Q: A tryptophan sits among the strands lining the binding site of this target, a cyclase. How does the starting minibinder meet it?

Target: MSTLEEHVDVGVPIDTAWNSLHRVEGYPRFVEGVREARSETEGRARLDVEAGGRSREFETELSDRGGERVMEWRTTGGPPLTGSFSLQELGRDRTRVQIRLEYDPGAVRETFGGPKGFAQANAIERIVRSDLEQFKEYVEHER

Starting binder: EDEELERRLERAIRSFLRKVARKIRRAAKKKANGEEDEGDSSSLEELLLKFFARVYDILMEVFN

Backbone model:
């Protein structure tokens, strides 16, 4: 199991930092191509993002631990990539922004290594797309 | 191989943290000036997902 942990400190109060990072309440879940699926398991999101000139679809579970200013995530349907994003109050006007990423190099190598990596990446993409279609049907029929 | 992966991931993490810090500082400056956000800023969720996409790209490049 490998862990990467980095931080940056900013000269603002923690509530200011946290609020600037959260979108407004009641905003549509379709902002900027981001779709959020909520079910009886909270914090689940299905996303269509563009990074590095590529368009990719991911399913990610985000968990907001509000009182501690922590957001945890993990991938579903693939190798375990887990982590947390957190804010820590260092002082009245000083906040630490920290991210931690955990992964098992052996599991990642098995999932993405060699020719199998391409097949598994395509399978993950197919699963994510299917979940988005099911979410869309659910929303459309809820009326 | 493990050193290369760790180095590339660390670089991606640092780039992400710089973007978040810039967003926070910009928002704090606008609040102090009484200005509204002009709608140009990405949400934390969007930034995290772009980071995840970059991490996946790195994994595929290192292990393929």
């Amino acid at each position: 199991m490998s862990t990467l942990e980095e931080h940056v400190d900013v000269g603002v109060p923690i509530d200011t930092a946290w609020n600037s990072l959260h979108r407004v309440e009641g905003y549509p879940r379709f902002v900027e191509g981001v779709r959020e699926a909520r079910s009886e398991t909270e914090g689940r999101a299905r996303l269509d993002v563009e990074a590095g000139g590529r368009s990719r679809e991911f399913e990610t579970e985000l968990s907001d631990r509000g009182g501690e200013r922590v957001m945890e995530w993990r991938t579903t349907g693939g190798p375990p990539l887990t982590g947390s994003f957190s804010l820590q109050e260092l002082g009245r006007d000083r906040t630490r922004v920290q991210i931690r990423l955990e992964y098992d190099p052996g599991a990642v190598r098995e999932t993405f290594g060699g020719p199998k990596g391409f097949a598994q990446a395509n399978a993950i993409e197919r699963i994510v797309r299917s979940d988005l279609e099911q979410f869309k049907e659910y929303v459309e029929h809820e009326r | 191989e493990d050193e290369e992966l760790e180095r590339r991931l660390e670089r991606a993490i640092r780039s992400f943290l710089r973007k978040v810090a810039r967003k926070i500082r910009r928002a704090a400056k606008k609040k102090a000036n009484g200005e509204e956000d002009e709608g140009d800023s990405s949400s934390l969720e969007e930034l995290l997902l772009k980071f995840f996409a970059r991490v996946y790209d790195i994994l595929m490049e290192v292990f393929n």

A: That is target Trp73, and Phe52 on the binder's second helix rests against it. The first helix lies along target Leu4, Val8 and Ile99. These structures, like every gain, loss and tie that follows, are computed rather than measured. Each candidate is built on the reference, the best design so far, and all mutations are in the binder.

Q: Would the Leu17→Phe + Tyr56→Met variant be preferred over the starting design?

A: No, the start is predicted to bind far better. Leu17 fits against target Val8, Val97 and Ile99, and Tyr56 against target Phe58, Leu81 and Phe112. The candidate has no reliable placement, and neither mutation can be blamed alone.

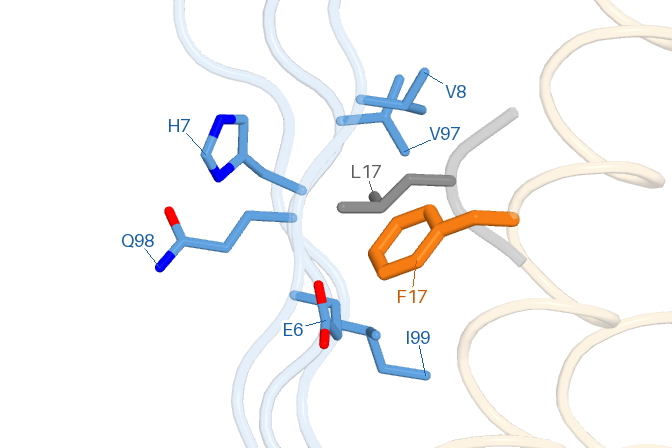
Leu17→Phe, with the old side chain gray, the new one orange, and target residues including Val8, Val97 and Ile99 blue. Throughout, dashed lines are the polar contacts of just the one model drawn; the description keeps to bonds found in a majority of the models.

Q: Does Leu44→Tyr improve recognition of the target?

A: No, predicted recognition worsens. Tyrosine keeps leucine's contacts with target Leu21, Met71 and Phe85 and adds His22, but the binder shifts, parting its Val55 from target Leu101 and its Tyr56 from target Phe58. The ring may be too bulky here.

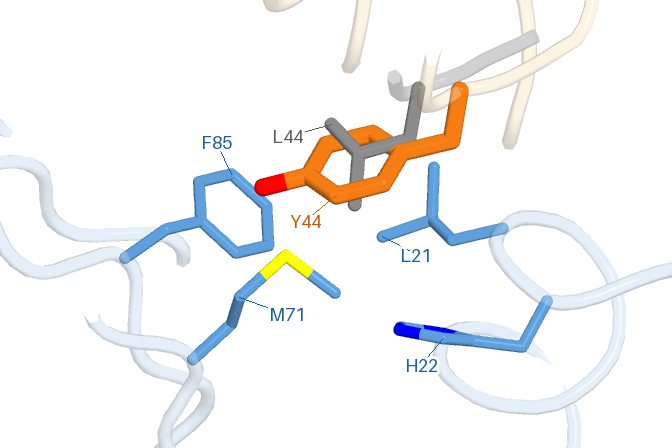
Leu44→Tyr beside target Leu21, His22, Met71 and Phe85.

Q: Is Phe51→His going to bind worse?

A: Yes, far worse by prediction. Phe51 lies against target Ile99, whereas the candidate cannot be placed with confidence. A smaller, more polar ring probably suits this hydrophobic surface poorly.

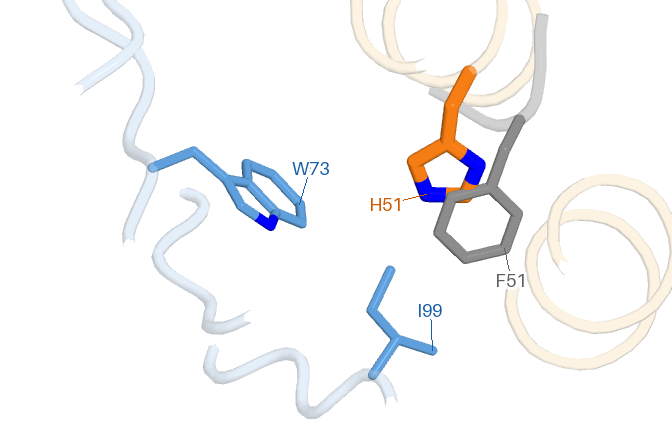
Phe51→His near target Trp73 and Ile99.

Q: Would Asp57→Gln be preferred over the reference?

A: Yes, it is predicted to bind better and becomes the reference. Aspartate has no lasting contact, while glutamine meets target Val49 and Ala51 and hydrogen-bonds to the backbone of target Glu50. Its longer, neutral side chain can donate a hydrogen bond, which plausibly helps. The binder also shifts, gaining a salt bridge from its Asp2 to target Arg109 while giving up some other contacts.

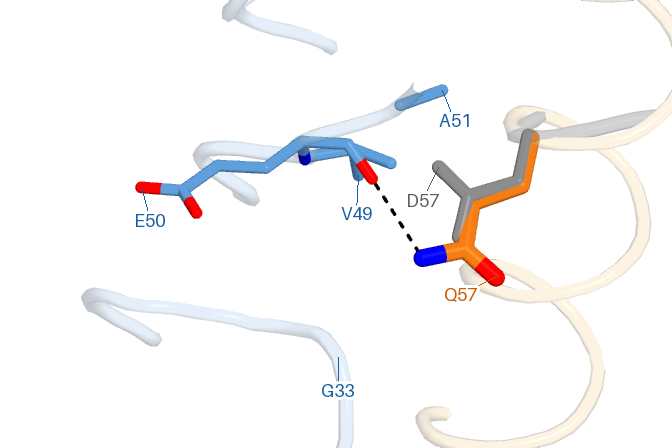
Asp57→Gln near target Val49, Glu50 and Ala51, with the old binder laid onto the new pose.

Q: Does Glu1→Ser confer improved recognition?

A: Yes, predicted recognition improves, and Ser1 is carried forward. Neither residue holds a steady contact with the target, so the contacts do not explain the gain.

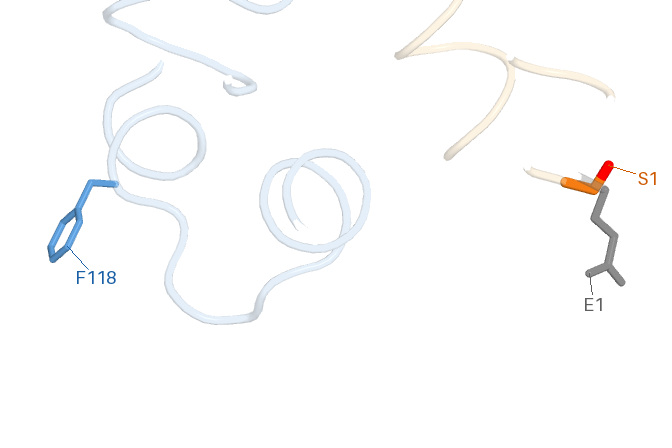
Glu1→Ser shown with target Phe118.

Q: Is Ile13→Trp going to weaken binding?

A: Yes, predicted binding is far weaker. Tryptophan keeps isoleucine's target neighbours Leu4, Glu6, Ile99 and Leu101 and adds Glu5. Elsewhere, binder Ile24 loses target Val10 and binder Leu59 loses target Pro79, suggesting that the large ring disturbs how the helices sit.

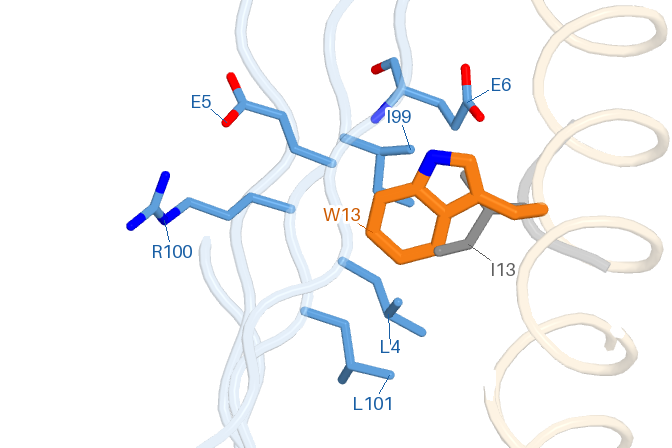
Ile13→Trp near target Leu4, Ile99 and Leu101, with the old binder laid onto the new pose.

Q: Would Ile13→Trp + Gln57→Tyr be preferred for engaging the target?

A: No, the reference is expected to bind far better. Tyr57 touches target Gly33, Val49, Glu50 and Ala51 but lacks glutamine's backbone hydrogen bond. Trp13 alone already causes a large drop, so tyrosine's share is unclear.

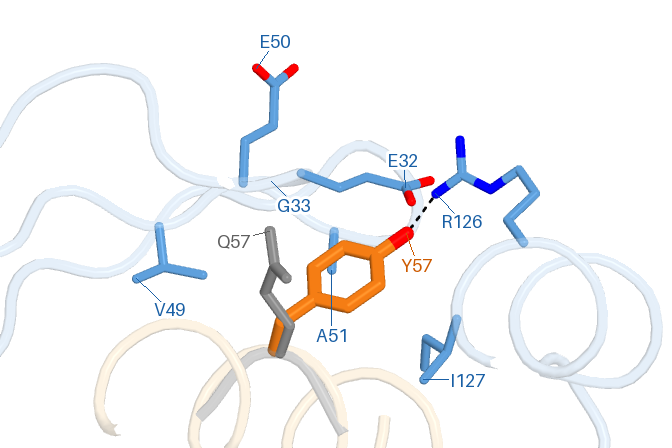
Gln57→Tyr near target Gly33, Val49, Glu50 and Ala51, with the old binder laid onto the new pose.

Q: Does Leu17→Ala improve recognition?

A: No, modelled recognition worsens. Leucine spans target Glu6, His7, Val8, Val97 and Ile99, while alanine only grazes Val8 and Ile99. A methyl group seems too small to cover these strands.

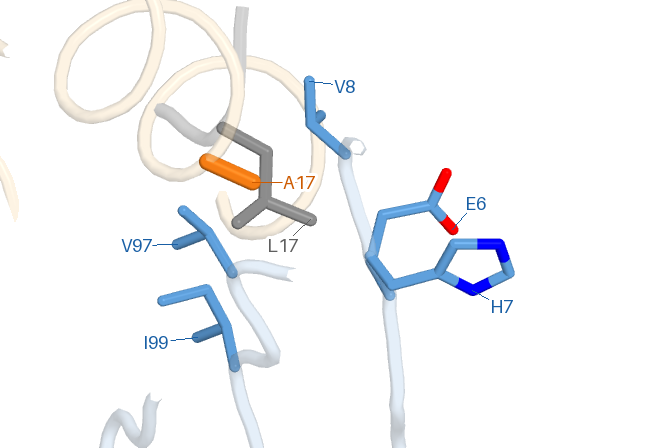
Leu17→Ala beside target Val8, Val97 and Ile99.

Q: Is Arg25→Lys + Tyr56→Arg going to bind worse?

A: Yes, far worse in the prediction. Lys25 loses arginine's hydrogen bond to the backbone of target Asp9. Binder Arg56 stays near target Val49 and Phe58 but loses tyrosine's hydrogen bonds to target Thr60 and Thr75, along with contacts to target Leu47, Pro79 and Leu81. A charge in this largely hydrophobic pocket may be costly, though either mutation could be responsible.

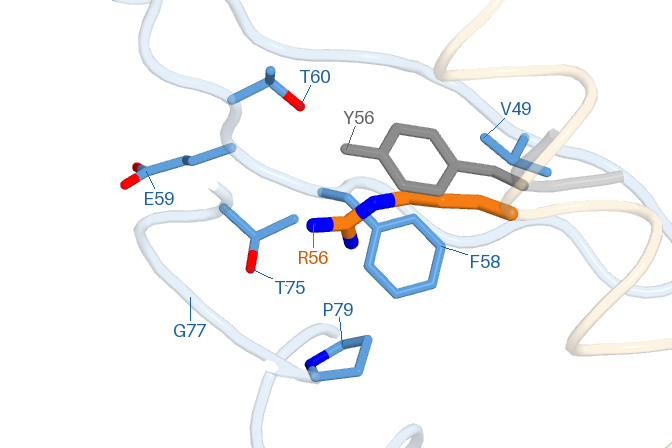
Tyr56→Arg among target Val49, Phe58, Thr60 and Thr75.

Q: Would Leu44→Phe + Gln57→Arg be favored over the reference?

A: No, the reference has better predicted binding. Phe44 adds a contact with target Met71 but loses the backbone hydrogen bond to target Leu21. Arg57 keeps none of glutamine's contacts. Either loss could matter.

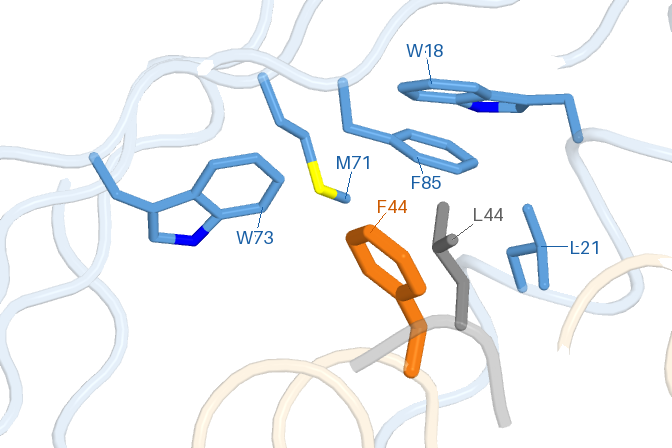
Leu44→Phe among target Trp18, Leu21, Met71 and Phe85.

Q: Does Ala21→Ser + Phe51→Val confer better recognition?

A: No, predicted recognition is far worse. In the reference, Ala21 on the first helix touches target Val8, and Phe51 on the second touches target Ile99. The candidate yields no trustworthy bound arrangement, so its contacts are unknown. The resemblance to Phe51→His suggests that the phenyl ring matters, but a hydroxyl beside valine could contribute too.

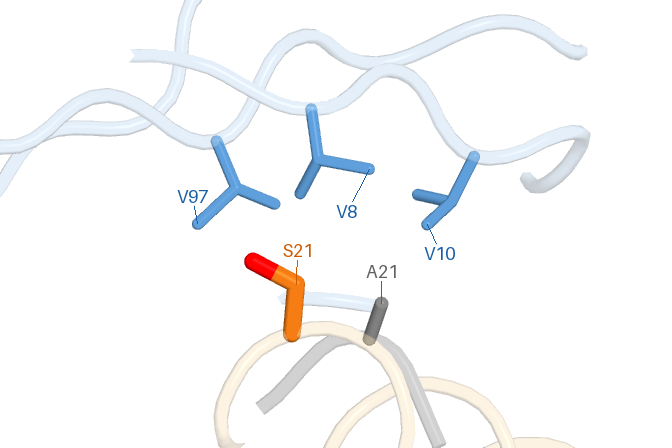
Ala21→Ser near target Val8, Val10 and Val97, with the variant laid onto the earlier design's pose.

Q: Is Phe16→Trp going to bind the target worse?

A: Yes, it is computed to bind far worse. Phe16, midway along the first helix, sits against target Phe85 and Ile99, whereas tryptophan merely brushes target Asp131. The binder moves, separating its Ile13 from target Ile99 and breaking the hydrogen bond from its Arg25 to target Asp9. There may be room for only a single ring.

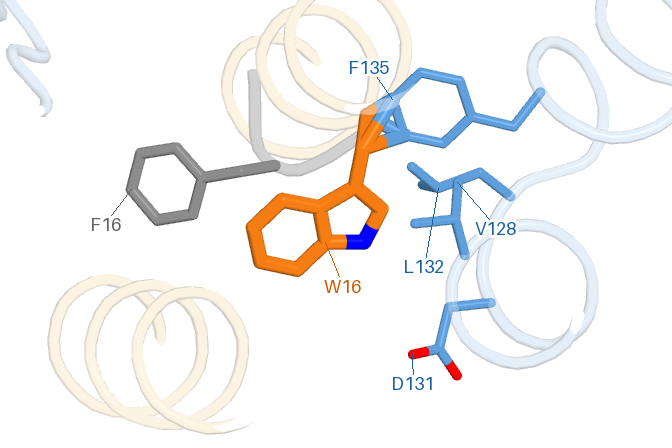
Phe16→Trp near target Val128, Asp131, Leu132 and Phe135, with the old binder laid onto the new pose.

Q: Would Glu10→Arg + Phe52→Ile be preferred over the reference?

A: Yes, it is predicted to bind better, and both mutations join the reference. Binder Glu10 sits near the like charge of target Glu6, whereas arginine forms a salt bridge with it and touches target Leu4. Ile52 keeps target Thr60 and Trp73 and trades target Leu62 for Leu47. Turning repulsion into attraction is a plausible cause, but neither mutation is tested alone.

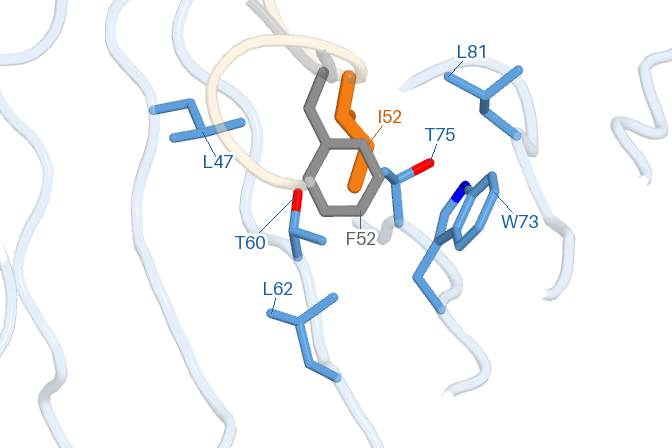
Phe52→Ile among target Leu47, Thr60, Leu62 and Trp73.

Q: Does Ala28→Tyr + Leu59→Met improve recognition?

A: Yes, modelled recognition improves, and this candidate becomes the reference. Late in the first helix, tyrosine extends alanine's contact with target Val12 to Pro13 and Thr16. On the second helix, methionine keeps target Val108 and Phe112 and also reaches Leu81 and Tyr103, perhaps thanks to its longer, flexible chain. Both cover more of the target, so the credit cannot be divided here.

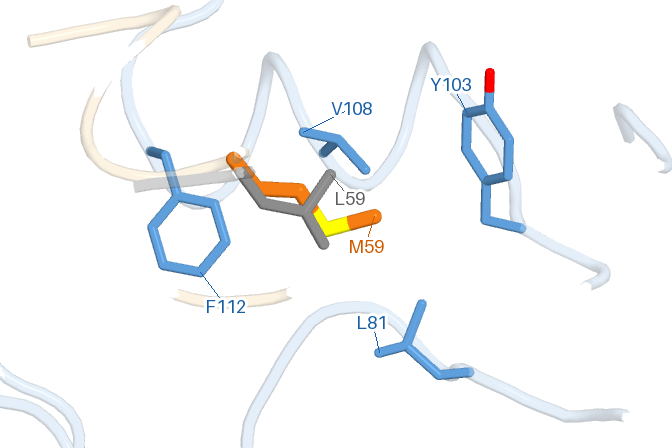
Leu59→Met among target Leu81, Tyr103, Val108 and Phe112.

Q: Is Leu48→Glu + Phe63→Val going to weaken binding?

A: Yes, expected binding is weaker. Glu48 keeps leucine's target neighbours Met71, Trp73 and Phe85, and Val63 still meets target Val108, Arg109 and Phe112. Elsewhere, binder Met59 loses target Leu81. A carboxylate among hydrophobic side chains is probably unfavorable, although the smaller residue at the binder's end may share the blame.

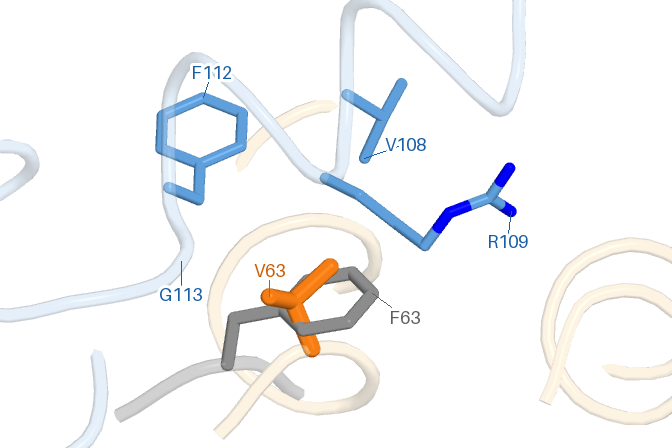
Phe63→Val beside target Val108, Arg109 and Phe112.

Q: Would Glu46→Gln + Phe63→Trp be preferred for engaging the target?

A: No; neither design is predicted to bind better, and the reference stays. Gln46 exchanges a contact with target Val31 for a hydrogen bond to the backbone of target Tyr27. Trp63 holds target Arg109 and Phe112 but loses Val108. The two effects may each be small, or may cancel.

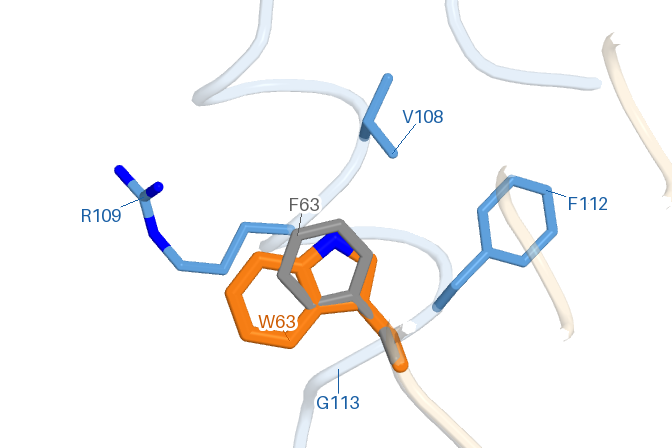
Phe63→Trp beside target Val108, Arg109 and Phe112.

Q: Does Ser41→Gly confer improved recognition?

A: No; computed recognition is essentially unaffected, so serine remains. In the loop between the helices, either residue only skims target Arg23, which may explain the tolerance. Binder Ile13 loses target Ile99 and binder Glu46 loses target Val31, without evident cost.

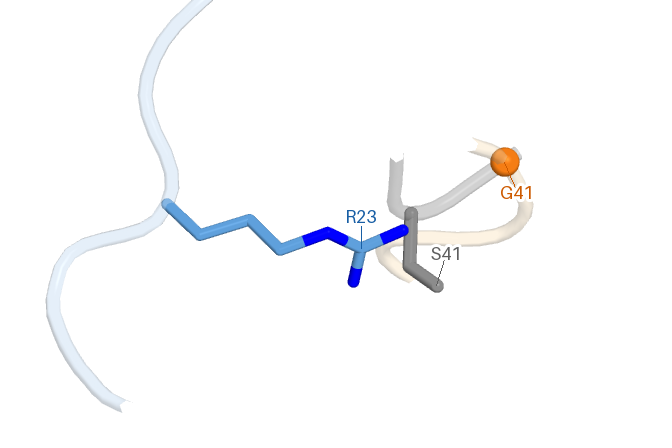
Ser41→Gly near target Arg23.

Q: Is Glu6→Lys + Tyr28→Ala going to bind worse?

A: No, about equally by prediction, and the reference is unchanged. Binder position 6 touches target Leu4 with either charge. Ala28 keeps target Val12 but gives up Pro13 and Thr16. This hints that Met59 supplies much of the earlier paired gain, unless lysine offsets the loss of tyrosine.

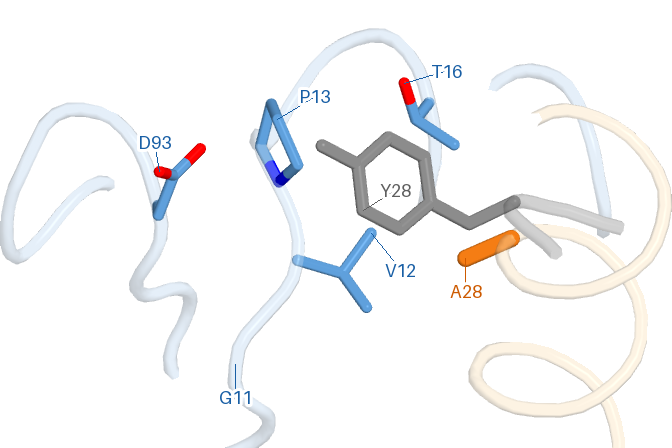
Tyr28→Ala beside target Val12, Pro13 and Thr16.

Q: Which design comes out best overall?

A: The one carrying Glu1→Ser + Glu10→Arg + Ala28→Tyr + Phe52→Ile + Asp57→Gln + Leu59→Met. It is predicted to bind far better than the start, with a confidently modelled interface.

Final binder: SDEELERRLRRAIRSFLRKVARKIRRAYKKKANGEEDEGDSSSLEELLLKFIARVYQIMMEVFN

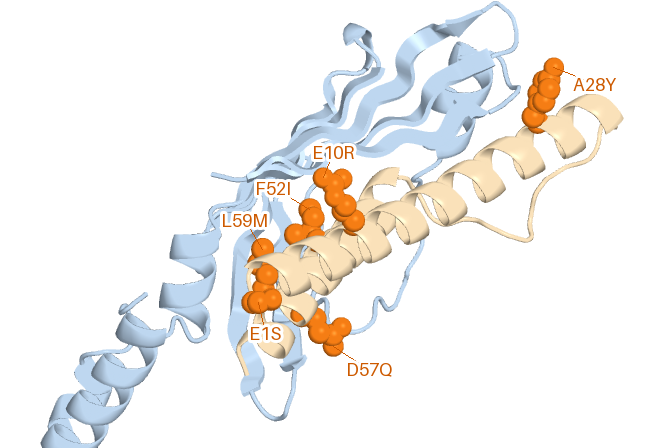
The whole final complex, with the target pale blue, the binder pale orange, and side chains that differ from the start as orange spheres.

Q: What does this target want from a binder?

A: The predictions favor two helices with closely fitted hydrophobic faces. On the first, Ile13, Phe16 and Leu17 cover the strands around target Ile99. On the second, Leu44, Leu48, Phe51 and Ile52 line the surface formed by target Met71, Trp73 and Phe85, while Tyr56, Met59 and Phe63 gather around target Phe112.

The favored polar groups are Gln57, hydrogen-bonding to the backbone of target Glu50, and probably Arg10, pairing with target Glu6. Ser1 is also preferred, for no visible reason, and binder positions 6, 28, 41 and 46 appear more forgiving.

The predictions argue against tryptophan at binder position 13 or 16, an aromatic ring at 44, alanine at 17 and replacing Phe51. Charges at 48 and 56 also look risky, though that evidence comes only from paired mutations.